# Shaping a nanobody against a DUF952 protein

The target is a DUF952 domain-containing protein from a Chloroflexota bacterium. Its site combines a helical stretch (Glu41, Ala42, Ile45, Ile46, Gln49, Tyr50) with loop residues (Asp38 and Pro77 through Phe81).

Target sequence: MADITYHGVPQPYWNALAPAEPYVPPDFEREGFIHCTDGSEAISIILTQYHKEDAGEWLVLSIDKSRIAAPVKYEDPAGIFPHVYGPLNRDAIVDVKPIGRASDGTFLLPG

The binder is a 113-residue nanobody, with this starting sequence: EVQLVESGGGVVQPGGSLRLSCVASRIDYILPFVAWYRQTPGNQRDWLATIIGRDTTKYADSVKGRFTVSRDNAKNTVYLQMNSLRPEDTALYYCRDELNDYWGQGTLVTVSS

Backbone model:
């Protein structure tokens, strides 16, 4: 049974990356870790909170936590938001799907 | 600014039940990510339960199986159902909007014979 966490990324950014290179998100240099979210409804709520006004297409990565090579740390009391401290190895990414949006920019459940 | 308002606290015997409610002070303010905490005098607030959306819930080990967090989206209300209450559950109970860091004033729960 896979233990899945989720990460959202703008589609143009993802499409511009070299597919063989470990993934880093756009804000990785500033923050030093990758934000992930346990729960498919939770990722849509988090993306809406922070990116509702960011126009364009987004993707959600499904990430198998058991395959992540970099250190993973939960820093929230509920254990919902793992932080990945390093570039994400591509073989940990088990699915990549577009995420839909309502007309007001709200992110819908991943399909 | 938004304030959260807890209600439903009171005095109950051991083994009893209470349901706490959490609402925002603004009727149009949506609470998609709420957690419950409790505090006894002289101690830090302890995390109890979290709800994100409808389906994502998490519980502290100390309350798992006894407490249930839920929401009624039509009423924009988050609930904490507390069953099988024990004297060590006596505390001031708070809800928190985890996205915007808004807290309520707390509602007192006393479990006593």
């Amino acid at each position: 049974m896979a233990d899945i966490t989720y990460h959202g990324v703008p589609q143009p950014y993802w499409n511009a990356l070299a597919p063989a290179e470990p993934y880093v998100p756009p804000d990785f240099e500033r923050e030093g870790f990758i934000h992930c979210t346990d729960g498919s409804e939770a990722i849509s709520i988090i993306l809406t909170q922070y990116h509702k006004e960011d126009a364009g297409e987004w993707l959600v990565l499904s990430i198998d936590k058991s395959r992540i090579a970099a250190p993973v740390k939960y820093e929230d009391p509920a254990g919902i938001f793992p932080h990945v401290y390093g570039p994400l190895n591509r073989d940990a990414i088990v699915d990549v799907k577009p995420i839909g949006r309502a007309s007001d920019g709200t992110f819908l459940l991943p399909g | 600014e938004v304030q959260l308002v807890e209600s439903g606290g009171g005095v109950v015997q051991p083994g009893g039940s209470l349901r706490l409610s959490c609402v925002a002070s603004r009727i149009d303010y949506i609470l998609p990510f709420v957690a419950w905490y409790r505090q006894t005098p002289g101690n830090q607030r302890d995390w109890l339960a979290t709800i994100i959306g409808r389906d994502t819930t998490k519980y502290a080990d100390s309350v798992k199986g006894r407490f249930t967090v839920s929401r009624d989206n039509a009423k924009n209300t988050v609930y904490l159902q507390m069953n099988s209450l024990r004297p060590e559950d006596t505390a001031l109970y708070y809800c928190r909007d985890e996205l915007n860091d808004y807290w309520g004033q707390g509602t007192l729960v006393t479990v006593s014979s």

Numbering runs sequentially along each chain, without an antibody numbering scheme. All structures and outcomes here are computed predictions, not measurements. Each design mutates the incumbent, the best binder so far, and is compared with it.

## 1. G53D, R54G, D55E

In CDR2, Gly53 grazes the target's Glu41 and Ile45, while the backbones of Arg54 and Asp55 hydrogen-bond to Glu41. The modelled interaction gets weaker. Asp53 packs on Ile45 and the binder's Leu99 gains a backbone bond to the target's Tyr50, but both bonds to Glu41 disappear. Asp53 and Glu55 sit near that glutamate and probably repel it.

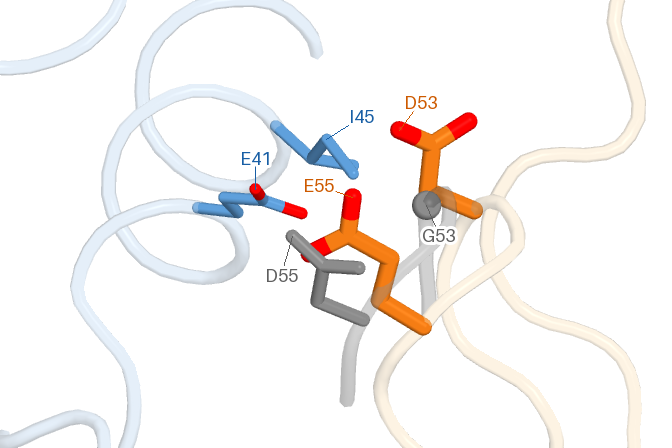
G53D and D55E near Glu41 and Ile45, with old side chains gray, new ones orange and target residues blue. Only one of the repeated predictions is pictured each time, with dashes for its possible hydrogen bonds; only those that persist from model to model count as bonds in the text.

## 2. K58H, L99I

Lys58 in CDR2 rests on the target's Ala78 and Ile80, and Leu99 in CDR3 on its Gln49. This design is expected to be a much weaker binder. Ile99 keeps its contact, but His58 loses Ala78, and the binder's Asp55 loses its bond to Glu41. Histidine may lack the necessary reach, though neither mutation is isolated.

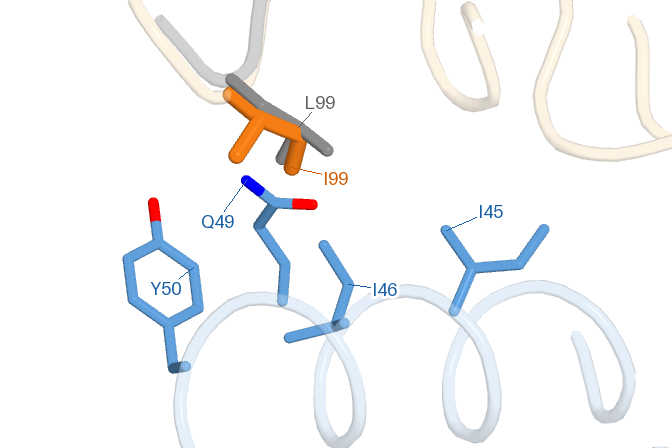
L99I beside the target's Ile45, Ile46, Gln49 and Tyr50.

## 3. I52L, T56A

Ile52 in CDR2 nestles among the target's Ala42, Ile45 and Ile80, while Thr56 only brushes the site. The pair is expected to hurt. Leu52 adds the target's Phe81, but Ala56 makes no lasting contact. The binder's Phe33 also leaves Ile46, and Asp55 loses its bond to Glu41; these losses may outweigh the added packing.

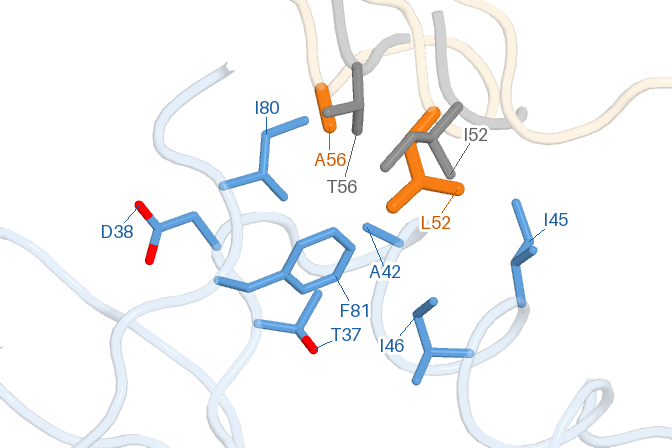
I52L and T56A with the target's Asp38, Ala42, Ile45, Ile80 and Phe81.

## 4. K58T, N100L

Lys58 covers the target's Ala78 and Ile80, and Asn100 in CDR3 hydrogen-bonds to its Gln49. Here the modelled interaction gets much weaker. Thr58 keeps Ile80 and bonds to the Ala78 backbone, but Leu100 only skims Gln49, and the binder's Asp55 again loses its bond. Leucine's side chain cannot hydrogen-bond, which plausibly contributes.

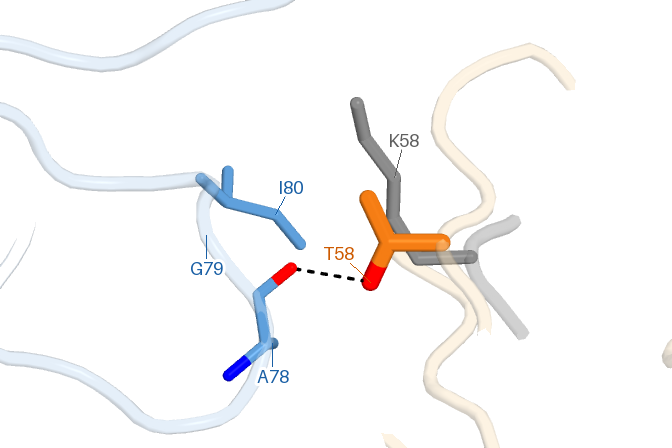
K58T against the target's Ala78, Gly79 and Ile80.

## 5. T56V, K58H

Thr56 lightly touches the target's Asp38, Gly39, Ala42 and Ile80, while Lys58 packs on Ala78 and Ile80. A much weaker binder is expected. His58 keeps both partners, Val56 has no stable contact, and the binder's Asp55 loses its bond to Glu41. These modest changes do not readily explain so large a drop.

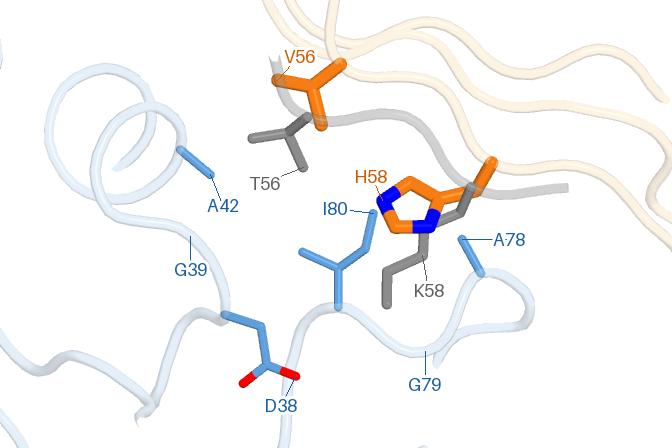
K58H and T56V near the target's Asp38, Ala42, Ala78 and Ile80.

## 6. I52T, R54K

Ile52 fills the space between the target's Ala42, Ile45 and Ile80, and the Arg54 backbone bonds to Glu41. The mutations are expected to hurt badly, and no reliable binding arrangement emerges. Since lysine preserves arginine's charge, the likelier cause is a smaller, polar threonine in a hydrophobic patch.

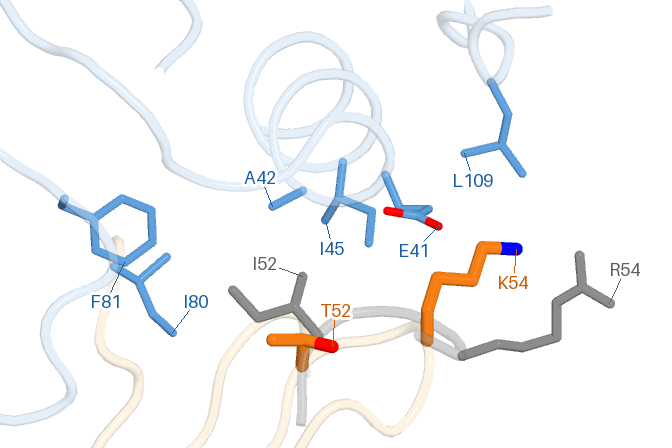
I52T and R54K with the target's Glu41, Ala42, Ile45 and Ile80.

## 7. T50L

The binder's Thr50, in CDR2, lies against the target's Ala78 and Ile80. With leucine, the modelled interaction gets weaker. Leu50 keeps both contacts, but its neighbours shift: Phe33 gains Ile80, Thr56 bonds to Glu41 in place of Asp55, and Lys58 leaves Ala78. The extra bulk may disturb the surrounding fit.

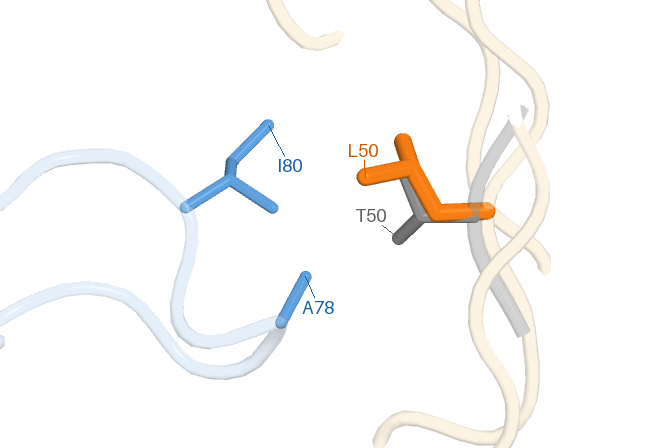
T50L against the target's Ala78 and Ile80.

## 8. P32K

Pro32 in CDR1 packs on the target's Ile45. The mutation is expected to help, and this design becomes the incumbent. Lys32 touches the same residue, so its contacts do not explain the gain. Removing proline's backbone constraint, or adding positive charge against an acidic target, could contribute.

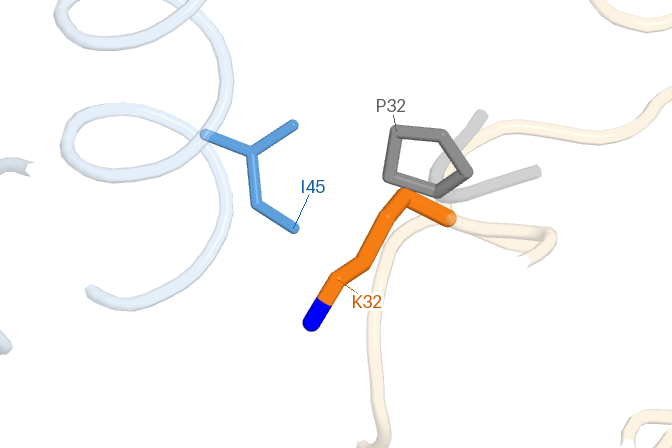
P32K beside the target's Ile45.

## 9. F33I

Phe33 in CDR1 reaches the target's Ile46 and Phe81. The isoleucine variant is expected to be a weaker binder. Ile33 loses both partners and touches Ile45 instead, suggesting that a short, branched side chain cannot reach as deep.

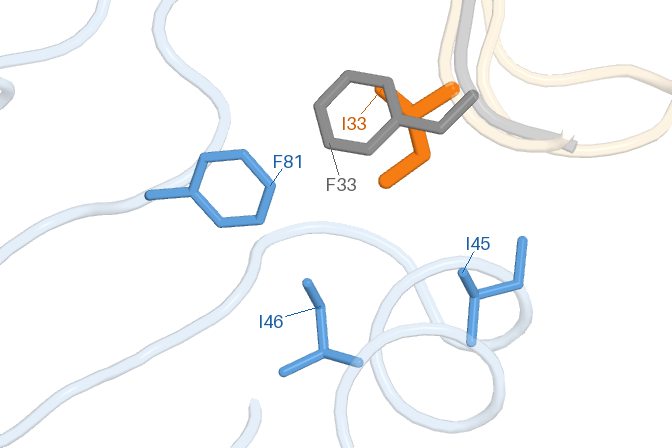
F33I near the target's Ile45, Ile46 and Phe81.

## 10. R54H, T56V

In the incumbent, Arg54 makes a salt bridge as well as a backbone bond with the target's Glu41, and Thr56 packs on Ile80. The modelled interaction stays about the same, and the incumbent remains. His54 keeps the backbone bond and replaces the salt bridge with a hydrogen bond, while Val56 retains Ile80. The salt bridge therefore seems dispensable.

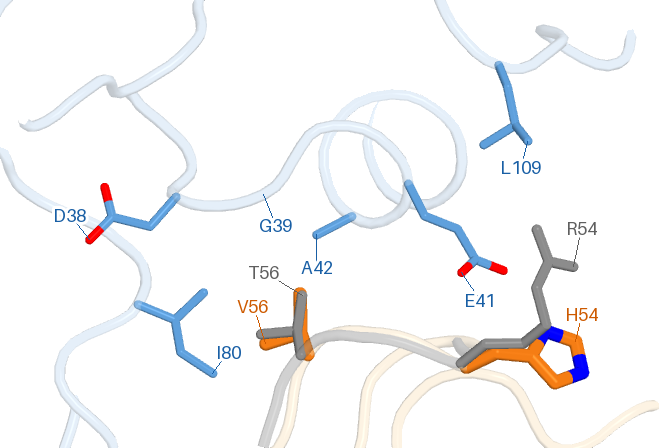
T56V and R54H with the target's Asp38, Glu41, Ala42 and Ile80.

## 11. I52L, D55S, K58R

Ile52 now contacts the target's Ala42, Ile45, Ile80 and Phe81, Asp55 sits near the like-charged Glu41, and Lys58 covers Ala78 and Ile80. The modelled interaction gets stronger, and all three mutations carry forward.

Ser55 bonds to Glu41 through both backbone and side chain, and Arg58 adds a bond to the Ala78 backbone. Leu52 loses Phe81, and the binder's Thr50 loses Ile80. Trading repulsion for hydrogen bonding at position 55 is an attractive explanation, but no mutation is tested alone.

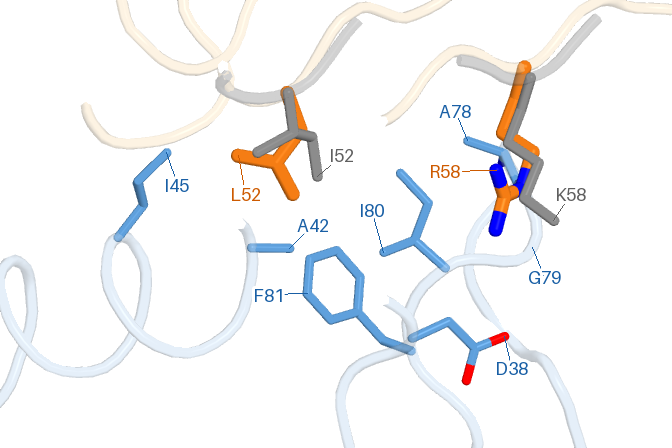
I52L and K58R among the target's Ala42, Ile45, Ala78, Ile80 and Phe81.

## 12. T56V, R58H

Thr56 and Arg58 both pack on the target's Ile80, and Arg58 also touches Ala78 and bonds to its backbone. These mutations are expected to hurt. All those contacts survive, leaving the decline unexplained. Because Val56 was tolerated in design 10, suspicion falls on histidine, which is shorter and usually uncharged.

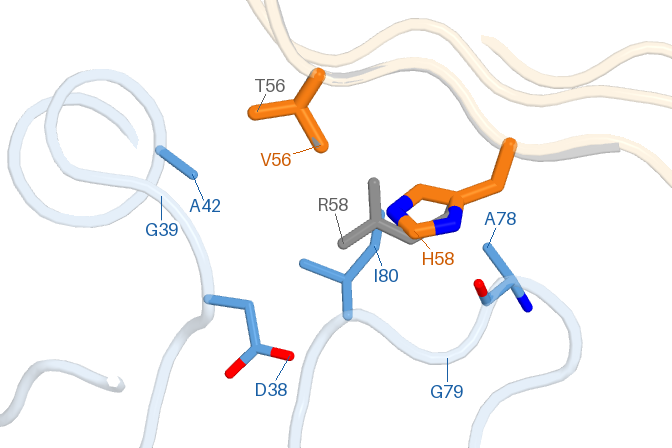
R58H and T56V near the target's Asp38, Ala42, Ala78 and Ile80.

## 13. F33M, T57K

Phe33 lies on the target's Ile46 and Phe81, whereas Thr57 in CDR2 has no regular partner. This design is expected to be a stronger binder and becomes the incumbent. Met33 keeps only Phe81, Lys57 makes no lasting contact, and the binder's Arg58 loses its bond to Ala78. The contacts do not explain the gain, which might reflect methionine's flexibility or the added positive charge.

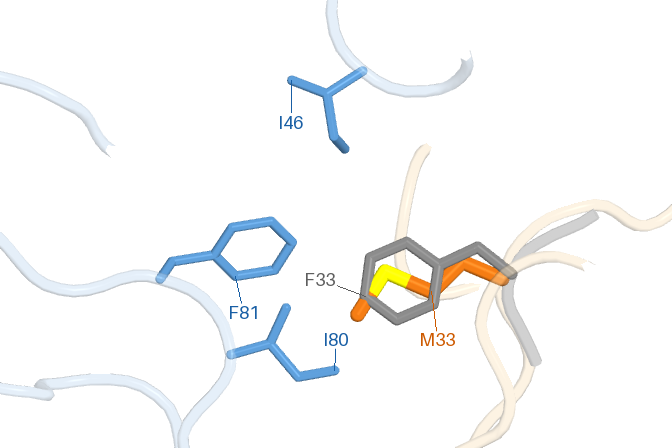
F33M beside the target's Ile46, Ile80 and Phe81.

## 14. R58K

Arg58 packs on the target's Ala78 and Ile80. Restoring lysine leaves the modelled interaction essentially unchanged, so arginine stays. Lys58 touches the same residues, suggesting that either long, positive side chain serves.

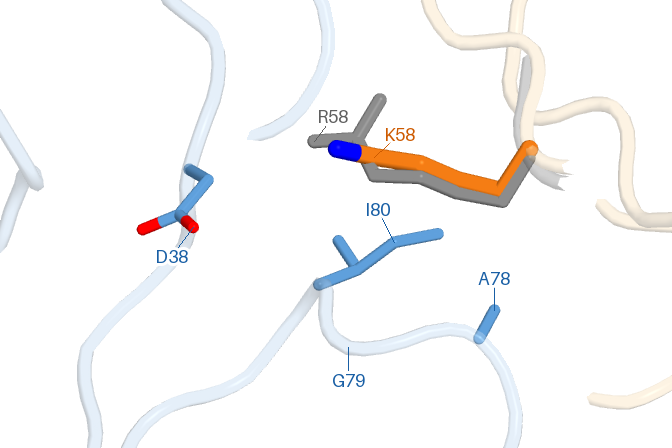
R58K with the target's Asp38, Ala78, Gly79 and Ile80.

## 15. M33L

Met33 rests against the target's Phe81. Leucine here is expected to hurt. It still touches Phe81, so the difference may lie in shape: like isoleucine, leucine is branched and reaches less far than methionine or phenylalanine.

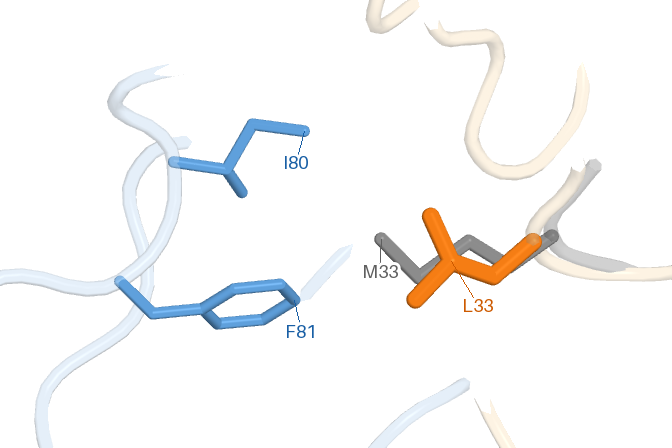
M33L near the target's Ile80 and Phe81.

## 16. L52K, L99H

In the current incumbent, Leu52 contacts the target's Ala42, Ile45, Ile80 and Phe81, and Leu99 packs on Gln49. The modelled interaction gets far weaker, with no dependable placement of the nanobody. Burying lysine's charge among hydrophobic residues is the likely cost, echoing the polar Thr52 of design 6, though His99 may contribute.

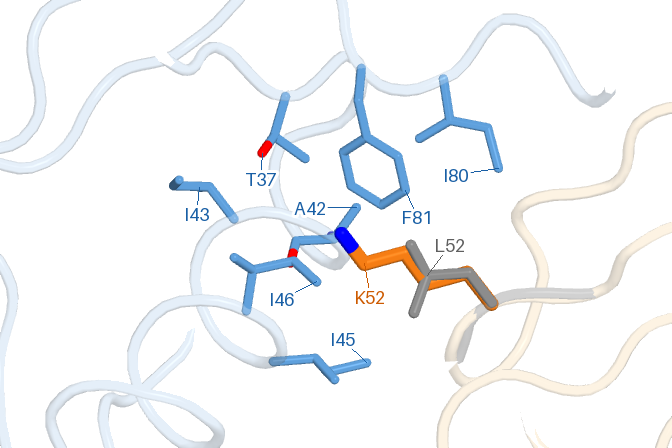
L52K laid onto the earlier design's pose, among the target's Ala42, Ile45, Ile80 and Phe81.

## 17. L52I, S55D, R58H

Leu52 occupies the target's hydrophobic patch, Ser55 bonds twice to its Glu41, and Arg58 covers Ala78 and Ile80. The result is expected to be a much weaker binder. Ile52 loses Ile45 and Phe81, Asp55 keeps the backbone bond but restores a like charge, and His58 loses Ala78. The binder's Thr50 also leaves Ala78, while Thr56 trades Ile80 for a bond to Glu41. Thinner packing and repulsion probably combine.

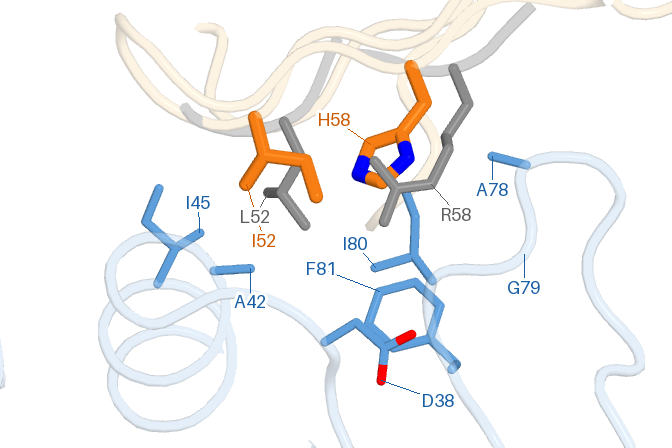
L52I and R58H with the target's Ala42, Ile45, Ala78, Ile80 and Phe81.

## 18. R54H, R58A, N100H

Arg54 bonds through its backbone to the target's Glu41, Arg58 spans Ala78 and Ile80, and Asn100 bonds to Gln49. Together the mutations are expected to hurt. Both histidines preserve those bonds, but Ala58 and the binder's Leu52 lose Ile80. Uncovering that isoleucine and removing two positive charges are plausible causes.

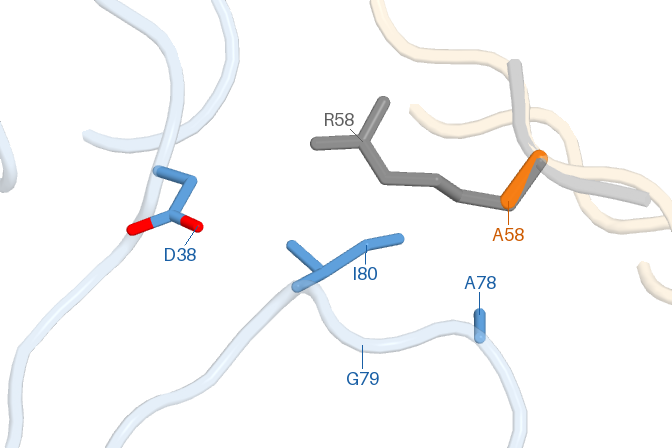
R58A beside the target's Asp38, Ala78, Gly79 and Ile80.

## The final design and what the target wants

Design 13 is the best overall, carrying P32K, F33M, I52L, D55S, T57K and K58R. Its interface is confidently modelled, and it is expected to be a much stronger binder than the starting nanobody.

Final sequence: EVQLVESGGGVVQPGGSLRLSCVASRIDYILKMVAWYRQTPGNQRDWLATILGRSTKRYADSVKGRFTVSRDNAKNTVYLQMNSLRPEDTALYYCRDELNDYWGQGTLVTVSS

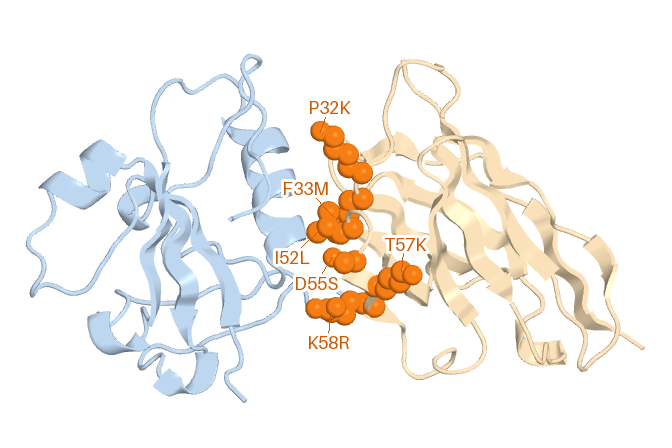
The final complex, with the target pale blue, the binder pale orange and side chains that differ from the start as orange spheres.

The predictions favor a hydrophobic centre: leucine or isoleucine at binder position 52, against the target's Ala42, Ile45, Ile80 and Phe81, and a long nonpolar side chain such as methionine at 33, reaching Phe81. They prefer lysine to proline at 32, beside Ile45.

Along the target's Pro77 to Ile80 loop, the best model retains framework Trp47, compact threonines at 50 and 56, and arginine at 58, where lysine does about as well. The target's Glu41 takes backbone hydrogen bonds from positions 54 and 55, plus one from the Ser55 side chain. Leu99 and the hydrogen-bonding Asn100 hold its Gln49.

The predictions argue against isoleucine or leucine at 33 and leucine at 50. On evidence from combined mutations only, they also disfavor polar residues at 52, acidic residues near the target's Glu41, histidine or short side chains at 58, and leucine at 100.